Interviewer: The binder covers a long surface of helices, exposed strands and loops on a Weeksellaceae response regulatory domain-containing protein.

The target is: MFKKILVAEDYESSNISVEKALEDLKIEESKYVYYCDDALQRVQIGIHEKQPFELLITDLSFDEDHREQNLKSGSELIEAVKKIQPDIKIIVFSIEKKPNIIDDLFRKYEINGYVSKGREDTKELKKAIKAVYNDEKHISLNLKKSIKDKNSYEFTTYDITLVDLLCQGMRQKQISSYLQENDIRPSGLSSVEKRLNGLKESLNVNTTEQVVAIFKDMGLI

The starting 94-residue minibinder is: MSKEEFEEAFELLKLLLKYAMEGYKVSKESIEEAVSLLAEYSKDNKPPPVFLIKDGDKLNILAKDENGEGIYAKLVKEDGEYVIKSLKEVKIPQ

A model of the two together, with the target as the first chain:
Amino acid sequence: MFKKILVAEDYESSNISVEKALEDLKIEESKYVYYCDDALQRVQIGIHEKQPFELLITDLSFDEDHREQNLKSGSELIEAVKKIQPDIKIIVFSIEKKPNIIDDLFRKYEINGYVSKGREDTKELKKAIKAVYNDEKHISLNLKKSIKDKNSYEFTTYDITLVDLLCQGMRQKQISSYLQENDIRPSGLSSVEKRLNGLKESLNVNTTEQVVAIFKDMGLI
Amino acid sequence: MSKEEFEEAFELLKLLLKYAMEGYKVSKESIEEAVSLLAEYSKDNKPPPVFLIKDGDKLNILAKDENGEGIYAKLVKEDGEYVIKSLKEVKIPQ
């Protein structure tokens, strides 16, 4: 496990998630700073003392309070730190969720992990720290969860079988007989009809021909 | 949800699945949440932009944008985590 970790958080957006993750992992030494310039200074001190930080956990956005800063963003900090310590591991911990920004962090800035701020971010931080310690890369996003646990457009292999048999030209009675002969359940005519109506509702279409067309167009059959 | 939010969620799902194919450790919750956001958009739109195909430990994801540009991903649940087996870009006629 990492022994010495530097944390750069924006003061106003800081939370206890990083501290809790490091406590749970029993990290021997951690330093918390709230400005990019201070983070770079701590990295420089660690190098000079021959006790370098092994991991930097940083936000992307930092407020300039009352003091002028040379490094104004987490991405500028990452560039500066990697210039003086190229082997440092980097985890970004941020509210940012824009795909192009995250992709640039991995591709251009060569970060090792990304964890978005949000629910269960302490758990995801611990996973990220463990993965990055093992020379793996980690990405997790905490997106809104206003939707039920069930997905409205979930289909099964049974559904694909039904639609494939329709595509072959079978009527629903023939499908029911086919399912019975092959020990595929549910196999009753009313169950077949009910599920096909469910597929029409899920796809927001009016006919089974439209269901077949969609499944064919998507390559499912 | 807005069209902009849909496009962002769709690009995030593509990014997550692409990184999973490249060997990144991608949290299963991130994939599930991205899919859930796309399914929310689908309630208000025809045809829906995302389909999930579950069969035991197997999960296939087919997702598309308004132009029919999309992805098809095959995942298998192993030890409580999803392992991606394939990812394809697909063109779906409108």
């Amino acid at each position: 496990m990492f022994k010495k970790i530097l944390v750069a958080e924006d003061y106003e957006s800081s939370n206890i998630s990083v501290e809790k993750a490091l406590e749970d992992l029993k990290i021997e030494e951690s330093k918390y700073v709230y400005y990019c310039d201070d983070a770079l200074q701590r990295v420089q001190i660690g190098i000079h003392e021959k006790q370098p930080f092994e991991l930097l956990i940083t936000d992307l956005s930092f407020d300039e309070d009352h003091r002028e800063q040379n490094l104004k963003s987490g991405s500028e900090l990452i560039e500066a730190v990697k210039k003086i310590q190229p082997d440092i591991k980097i985890i970004v911990f941020s509210i940012e969720k824009k795909p192009n920004i995250i992709d640039d962090l991995f591709r251009k800035y060569e970060i090792n992990g990304y964890v978005s701020k949000g629910r269960e971010d302490t758990k995801e931080l611990k996973k990220a720290i463990k993965a990055v310690y093992n020379d793996e890369k980690h990405i997790s996003l905490n997106l809104k969860k206003s939707i039920k646990d069930k997905n409205s457009y979930e289909f099964t292999t049974y559904d694909i079988t039904l639609v494939d048999l329709l595509c072959q030209g079978m009527r629903q009675k023939q499908i029911s007989s086919y399912l019975q002969e092959n020990d595929i359940r549910p196999s009753g005519l009313s169950s077949v009809e009910k599920r096909l109506n469910g597929l029409k509702e899920s796809l927001n279409v009016n006919t089974t021909e439209q269901v077949v067309a969609i499944f064919k167009d998507m390559g499912l059959i | 949800m807005s069209k902009e939010e849909f496009e962002e969620a769709f690009e995030l799902l593509k990014l997550l699945l692409k990184y999973a194919m490249e060997g990144y450790k991608v949290s299963k919750e991130s994939i599930e949440e991205a899919v859930s956001l796309l399914a929310e958009y689908s309630k208000d739109n025809k045809p829906p932009p995302v389909f999930l195909i579950k069969d035991g430990d197997k999960l296939n994801i087919l997702a598309k944008d308004e132009n029919g540009e999309g992805i098809y991903a095959k995942l298998v649940k192993e030890d409580g985590e999803y392992v991606i087996k394939s990812l394809k870009e697909v063109k779906i006629p409108q």

How do they meet?

Designer: The binder's first helix lies against target Pro99 through Arg107, a loop pairs with the backbone around Ile139, and a strand pairs with Tyr153 and Phe155. Every residue we number above 94 is the target's. All structures and binding effects here are predictions from modelled interfaces, not measurements.

Interviewer: Leu16 touches target Ile139 and Leu141, and Ser30 hydrogen-bonds to Leu141's backbone. Do L16Y and S30I increase binding, decrease it or leave it unchanged?

Designer: Predicted binding decreases sharply. No reliable pose emerges. The larger side chains may crowd Leu141, though neither swap is isolated.

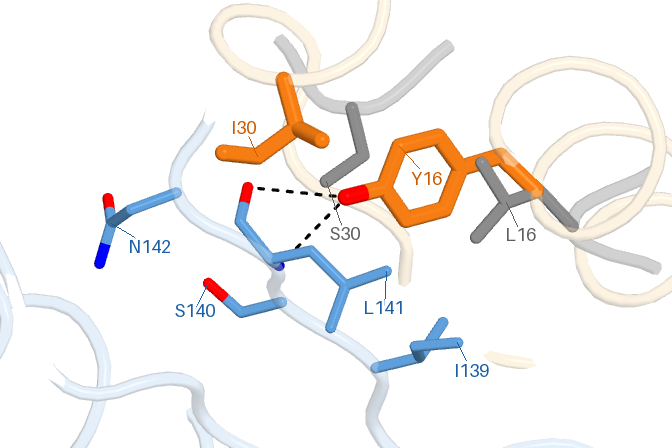
L16Y and S30I by target Ile139 and Leu141, with old side chains gray, new ones orange and target residues blue. Dashes in these pictures mark polar contacts in a single prediction; the text follows the consensus of the predictions, so the two can differ.

Interviewer: Leu15 rests on Pro99, Ile102 and Asp103, while Lys18 sits near the like-charged Arg107. Do L15F and K18I improve binding?

Designer: No, the variant is predicted to bind worse. Ile18 has no steady partner. Phe15 also reaches Ile139, but binder Glu8, Glu11 and Leu16 lose contacts, suggesting that the ring displaces the helix.

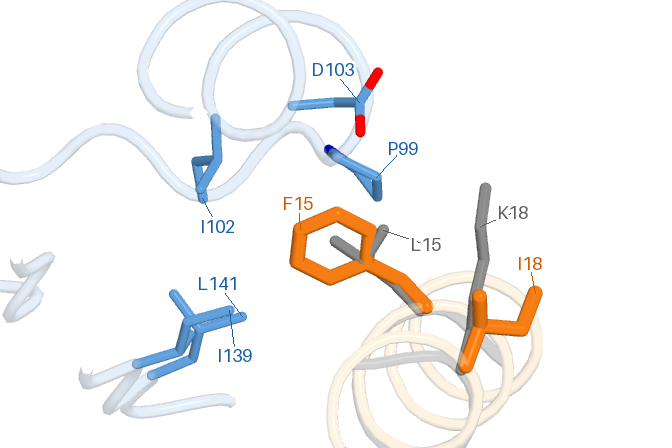
L15F and K18I with target Pro99, Ile102 and Asp103, the old binder overlaid on the new pose.

Interviewer: Glu11 touches Pro99, Tyr19 hydrogen-bonds to Asp103, and Leu52 pairs with Tyr153 and Phe155. Would E11D, Y19F and L52F bind better or worse than the incumbent, our best design so far?

Designer: Worse, by prediction. Asp11 keeps its contact, but Phe19 lacks the hydroxyl for Asp103 and Phe52 loses the strand pairing. Either loss could matter.

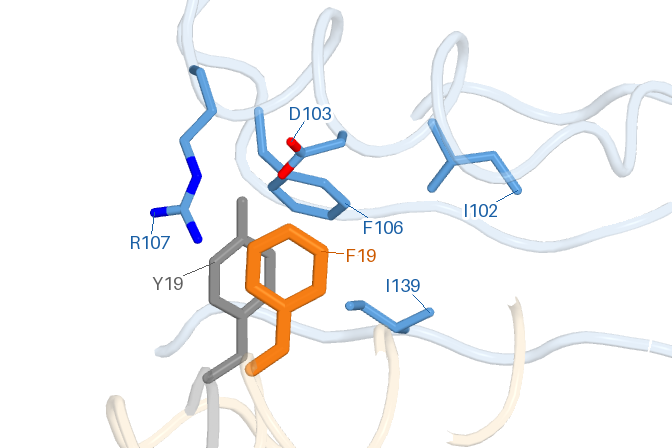
Y19F beside target Asp103, Phe106 and Arg107.

Interviewer: Tyr19 also lies against Phe106, Arg107 and Ile139, Ser36 touches Ile147, and Lys54 forms a salt bridge with Glu154. Do Y19L, S36K and K54I compromise recognition?

Designer: Yes, predicted recognition suffers. Lys36 still meets Ile147, but Leu19 gives up Asp103 and Arg107, and Ile54 cannot form the bridge. The missing polar bonds probably contribute.

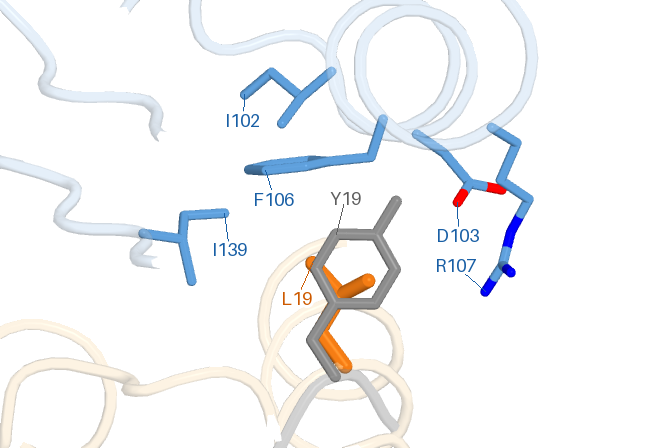
Y19L with target Asp103, Phe106 and Ile139.

Interviewer: Lys25 forms a salt bridge with Glu136, and Asp55 hydrogen-bonds to Thr157. Are K25S and D55E enhancing, neutral or detrimental for affinity?

Designer: About neutral, as computed, so the incumbent stays. Glu55 keeps its bond, and Ser25 trades Glu136 for hydrogen bonds to His138. Those may offset the lost bridges at binder positions 25 and 54.

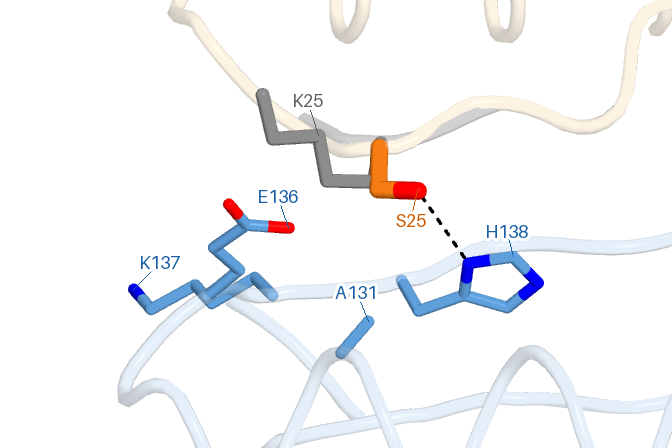
K25S near target Glu136 and His138.

Interviewer: Tyr24 touches Phe106 and Lys137, Ser36 meets Ile147, and Ile92 contacts Asp217 and Met218. How do Y24W, S36T and I92M affect binding?

Designer: Predicted binding is essentially unchanged, and they aren't kept. Trp24 gains Arg107 as Tyr19 loses it, Thr36 grazes Ser146, and Met92 retains only Met218. Gains and losses seem to cancel.

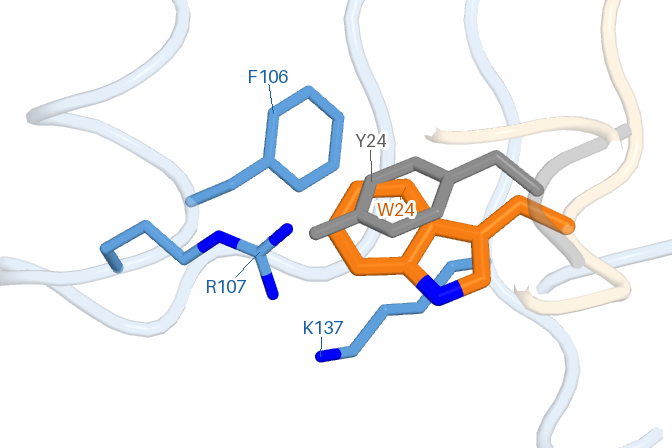
Y24W among target Phe106, Arg107 and Lys137.

Interviewer: Lys25 pairs with Glu136, and Val26 leans on Ile139. Do K25R and V26A make it bind better?

Designer: No, modelled binding weakens. Arg25 preserves the salt bridge and adds His138, but Ala26 hardly reaches Ile139. Less cover for that hydrophobic side chain is a plausible cost.

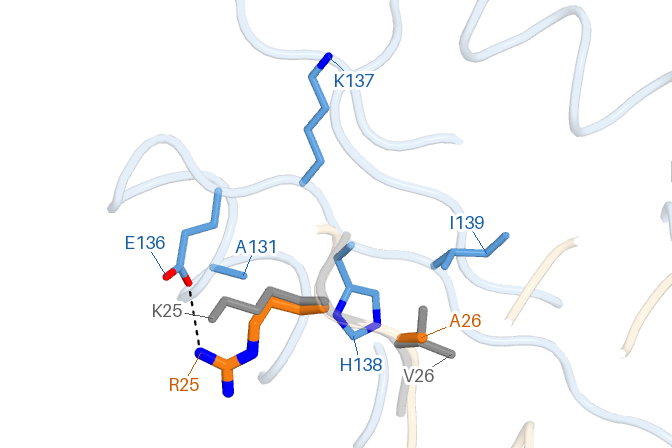
K25R and V26A along target Glu136 through Ile139.

Interviewer: Leu12 touches Pro99, and Lys25 has its Glu136 bridge. Would L12Q with K25V bind better or worse?

Designer: Better, by prediction, making this the incumbent. Gln12 hydrogen-bonds to Lys97's backbone and reaches Leu141 and Leu143. Val25 keeps the backbone pairing and nestles against Ala131, Glu136 and His138. Valine suits an extended backbone, but either swap could supply the gain.

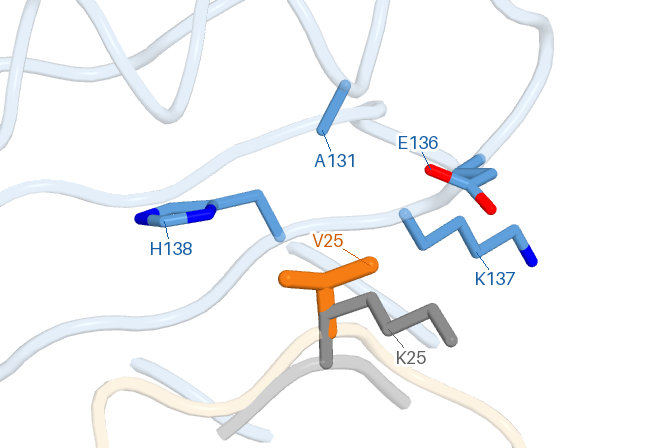
K25V beside target Ala131, Glu136 and His138.

Interviewer: Glu33 bonds to Leu143's backbone, Phe51 contacts Phe155, Leu203, Met218 and Leu220, and Asn60 has no steady partner. Do E33G, F51I and N60T compromise recognition?

Designer: No, predicted recognition improves, and all three carry forward. Gly33 only brushes the target, Ile51 keeps just Phe155, and Thr60 stays unengaged. Elsewhere, Ser27 bonds to Ser140 and Glu81 bridges to Lys127. The binder may settle differently, since the local contacts don't explain the gain.

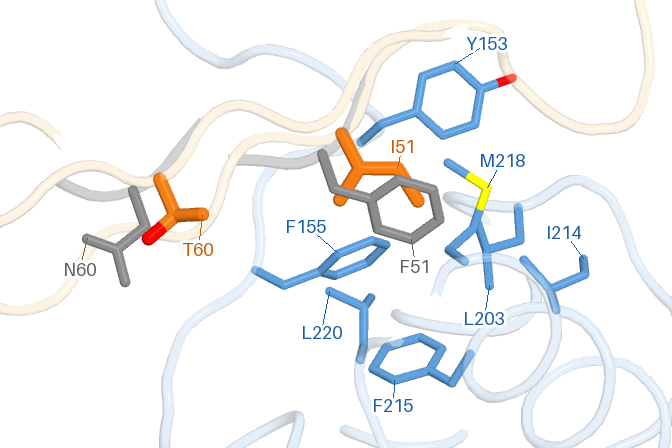
F51I and N60T with target Phe155, Leu203 and Met218.

Interviewer: Ala39, Lys43 and Val50 all skim Tyr153. How would you classify A39T, K43Y and V50Y for affinity?

Designer: Detrimental, as modelled. Thr39 still skims Tyr153, and neither new tyrosine finds a steady partner. The contacts offer no clear cause.

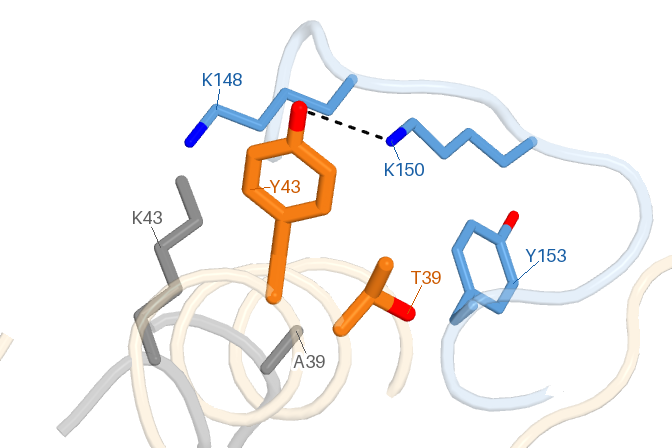
A39T and K43Y with target Lys148, Lys150 and Tyr153, the old binder overlaid on the new pose.

Interviewer: Glu11 touches Pro99, and Ser30 bonds to Leu141's backbone. What do E11A and S30H do to binding?

Designer: Predicted binding falls steeply. Ala11 retains Pro99 and His30 gains contacts, including Glu124 and Ser140, but Ser27 comes away from Ile139 and Ser140. As with S30I, bulk here may disturb the neighboring fit.

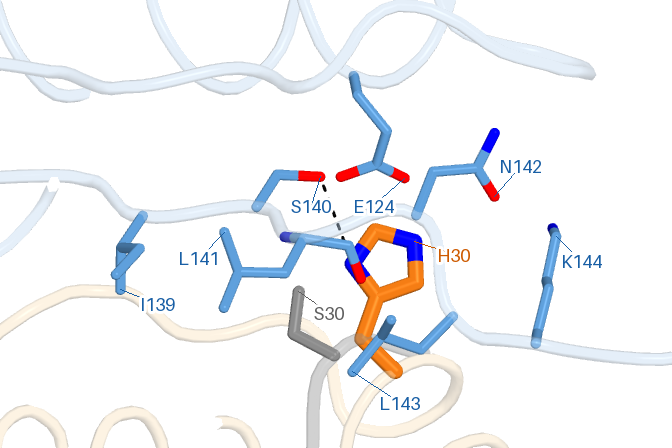
S30H among target Glu124, Ser140 and Leu141.

Interviewer: Leu16 covers Ile139 and Leu141, Glu81 bridges to Lys127, and Ile92 now lacks a steady contact. Do L16K, E81K and I92N improve binding?

Designer: No, it is predicted to be far weaker, with no dependable pose. Lys16 would put charge on a hydrophobic patch, and Lys81 could repel Lys127.

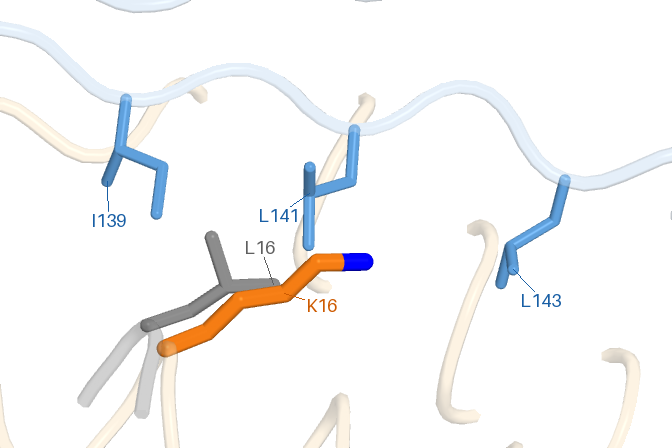
L16K with target Ile139, Leu141 and Leu143.

Interviewer: Gln12 bonds to Lys97's backbone, and Ser27 to Ile139 and Ser140. Would Q12L with S27P bind better or worse than the incumbent?

Designer: Better, as computed, and it takes over. The restored Leu12 touches Pro99 and Leu143. Pro27 gives up serine's hydrogen bonds and rests against His138 and Ser140. Its ring may hold the loop in a useful shape, though its effect isn't isolated.

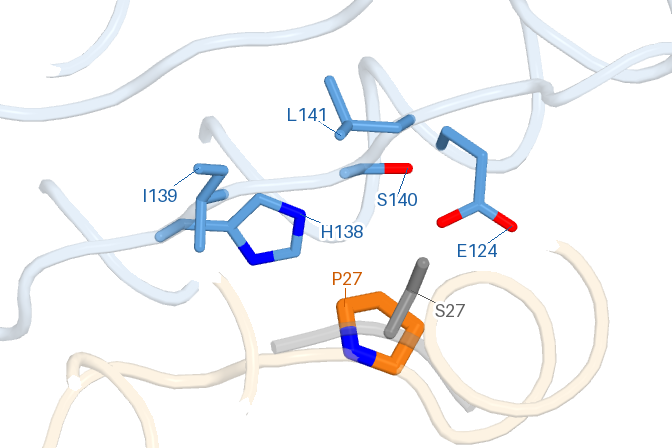
S27P beside target His138, Ile139 and Ser140.

Interviewer: Leu16 sits on Ile139 and Leu141, Pro27 on His138 and Ser140, and Leu37 on Leu143. Do L16E, P27T and L37M compromise recognition?

Designer: Yes, severely in the prediction. Glu16 bonds to Leu141's backbone, but both it and Val26 lose Ile139. Thr27 turns to Glu124, and Met37 adds Lys144. Charge at the hydrophobic patch is again a suspect.

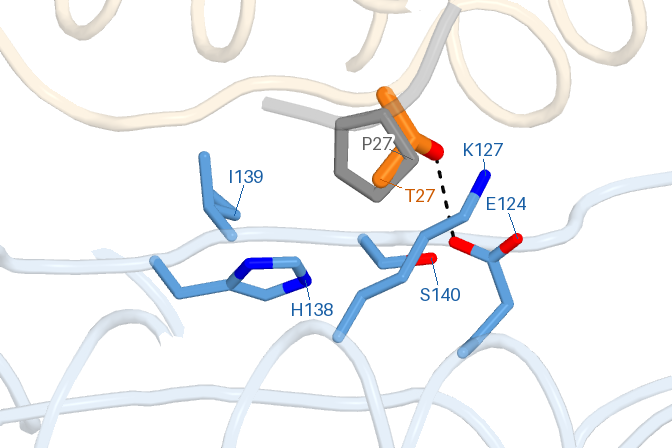
P27T near target Glu124, His138 and Ser140.

Interviewer: Neither Pro49 nor Gln94 steadily contacts the target. Are P49M and Q94N enhancing, neutral or detrimental?

Designer: Detrimental to predicted affinity. Neither replacement engages the target, and Lys18 moves near Arg107 again. The contacts explain little, though losing proline might loosen its loop.

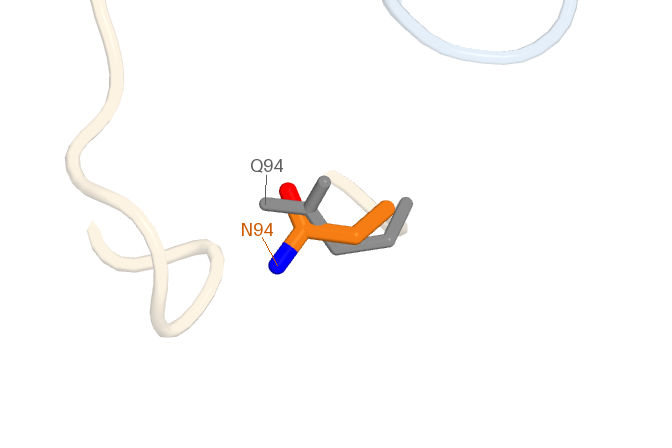
Q94N, with no target residue close enough to draw.

Interviewer: Val26 touches Ile139, Pro49 has no steady partner, and Leu52 lies against Tyr153 and Glu154. Does binding rise, fall or hold with V26I, P49M and L52T?

Designer: It is predicted to fall. Ile26 keeps Ile139, while Thr52 retains backbone pairing but loses the packing. That may hurt, but Met49, still unengaged, also appears in the previous variant and could be responsible.

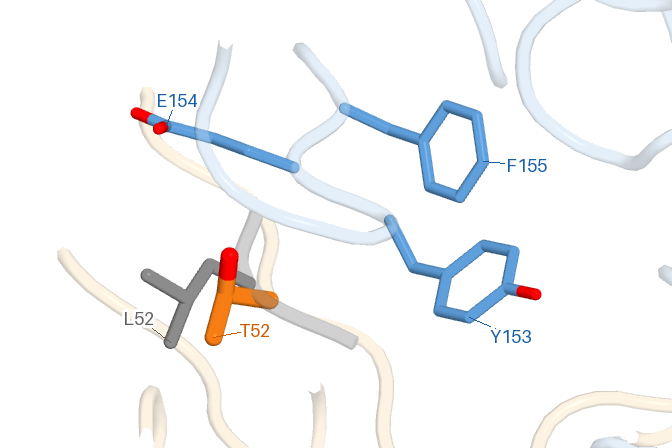
L52T alongside target Tyr153, Glu154 and Phe155.

Interviewer: Leu15 contacts Pro99, Ile102 and Asp103, Ile31 has no steady target contact, and Leu37 meets Leu143. Do L15I, I31A and L37K strengthen binding?

Designer: No, expected binding is much weaker. Ile15 keeps only Pro99, and Lys37 scarcely reaches Leu143, so lost hydrophobic packing is a likely cause. Ala31 remains off the interface but might weaken the fold.

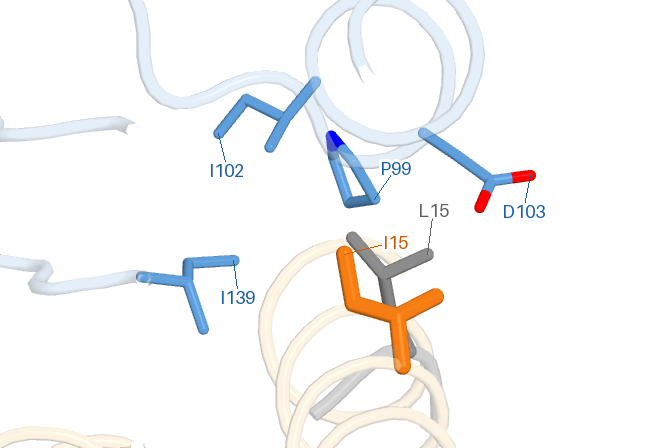
L15I with target Pro99, Ile102 and Asp103.

Interviewer: Which design is best overall?

Designer: The one carrying K25V, S27P, E33G, F51I and N60T, with position 12 back at leucine. It is predicted to bind far better than the start, through a confidently modelled interface.

Its sequence is: MSKEEFEEAFELLKLLLKYAMEGYVVPKESIEGAVSLLAEYSKDNKPPPVILIKDGDKLTILAKDENGEGIYAKLVKEDGEYVIKSLKEVKIPQ

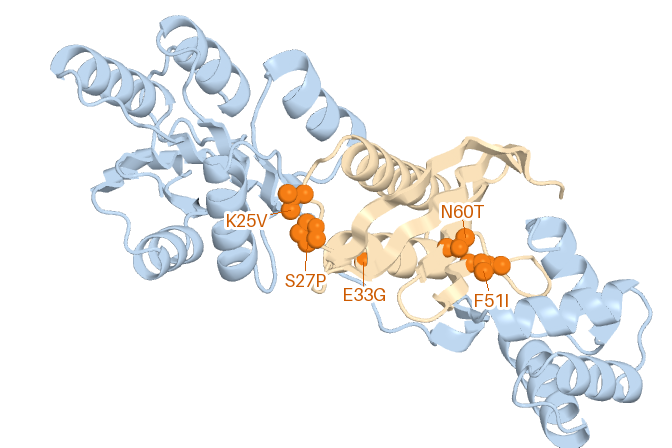
The final complex, with the target pale blue, the binder pale orange and side chains that differ from the start as orange spheres.

Interviewer: What does this target want from a binder?

Designer: The predictions favor leucines at binder positions 15, 16 and 37, covering target Pro99, Ile102, Ile139, Leu141 and Leu143, with Tyr19 offering its hydroxyl to Asp103. They favor a compact nonpolar loop of Val25, Val26 and Pro27 along target Glu136 through Ser140, and a small serine at 30. In the best design's strand, Ile51 and Ile53 meet hydrophobic residues, Leu52 supplies pairing and packing, and Lys54 bridges to Glu154.

Because the swaps come in groups, individual lessons remain inferences. Still, the predictions argue against charge or an aromatic ring at 16, bulk at 30, reshaping Leu15 or Leu52, shrinking Val26, and removing Tyr19's hydroxyl.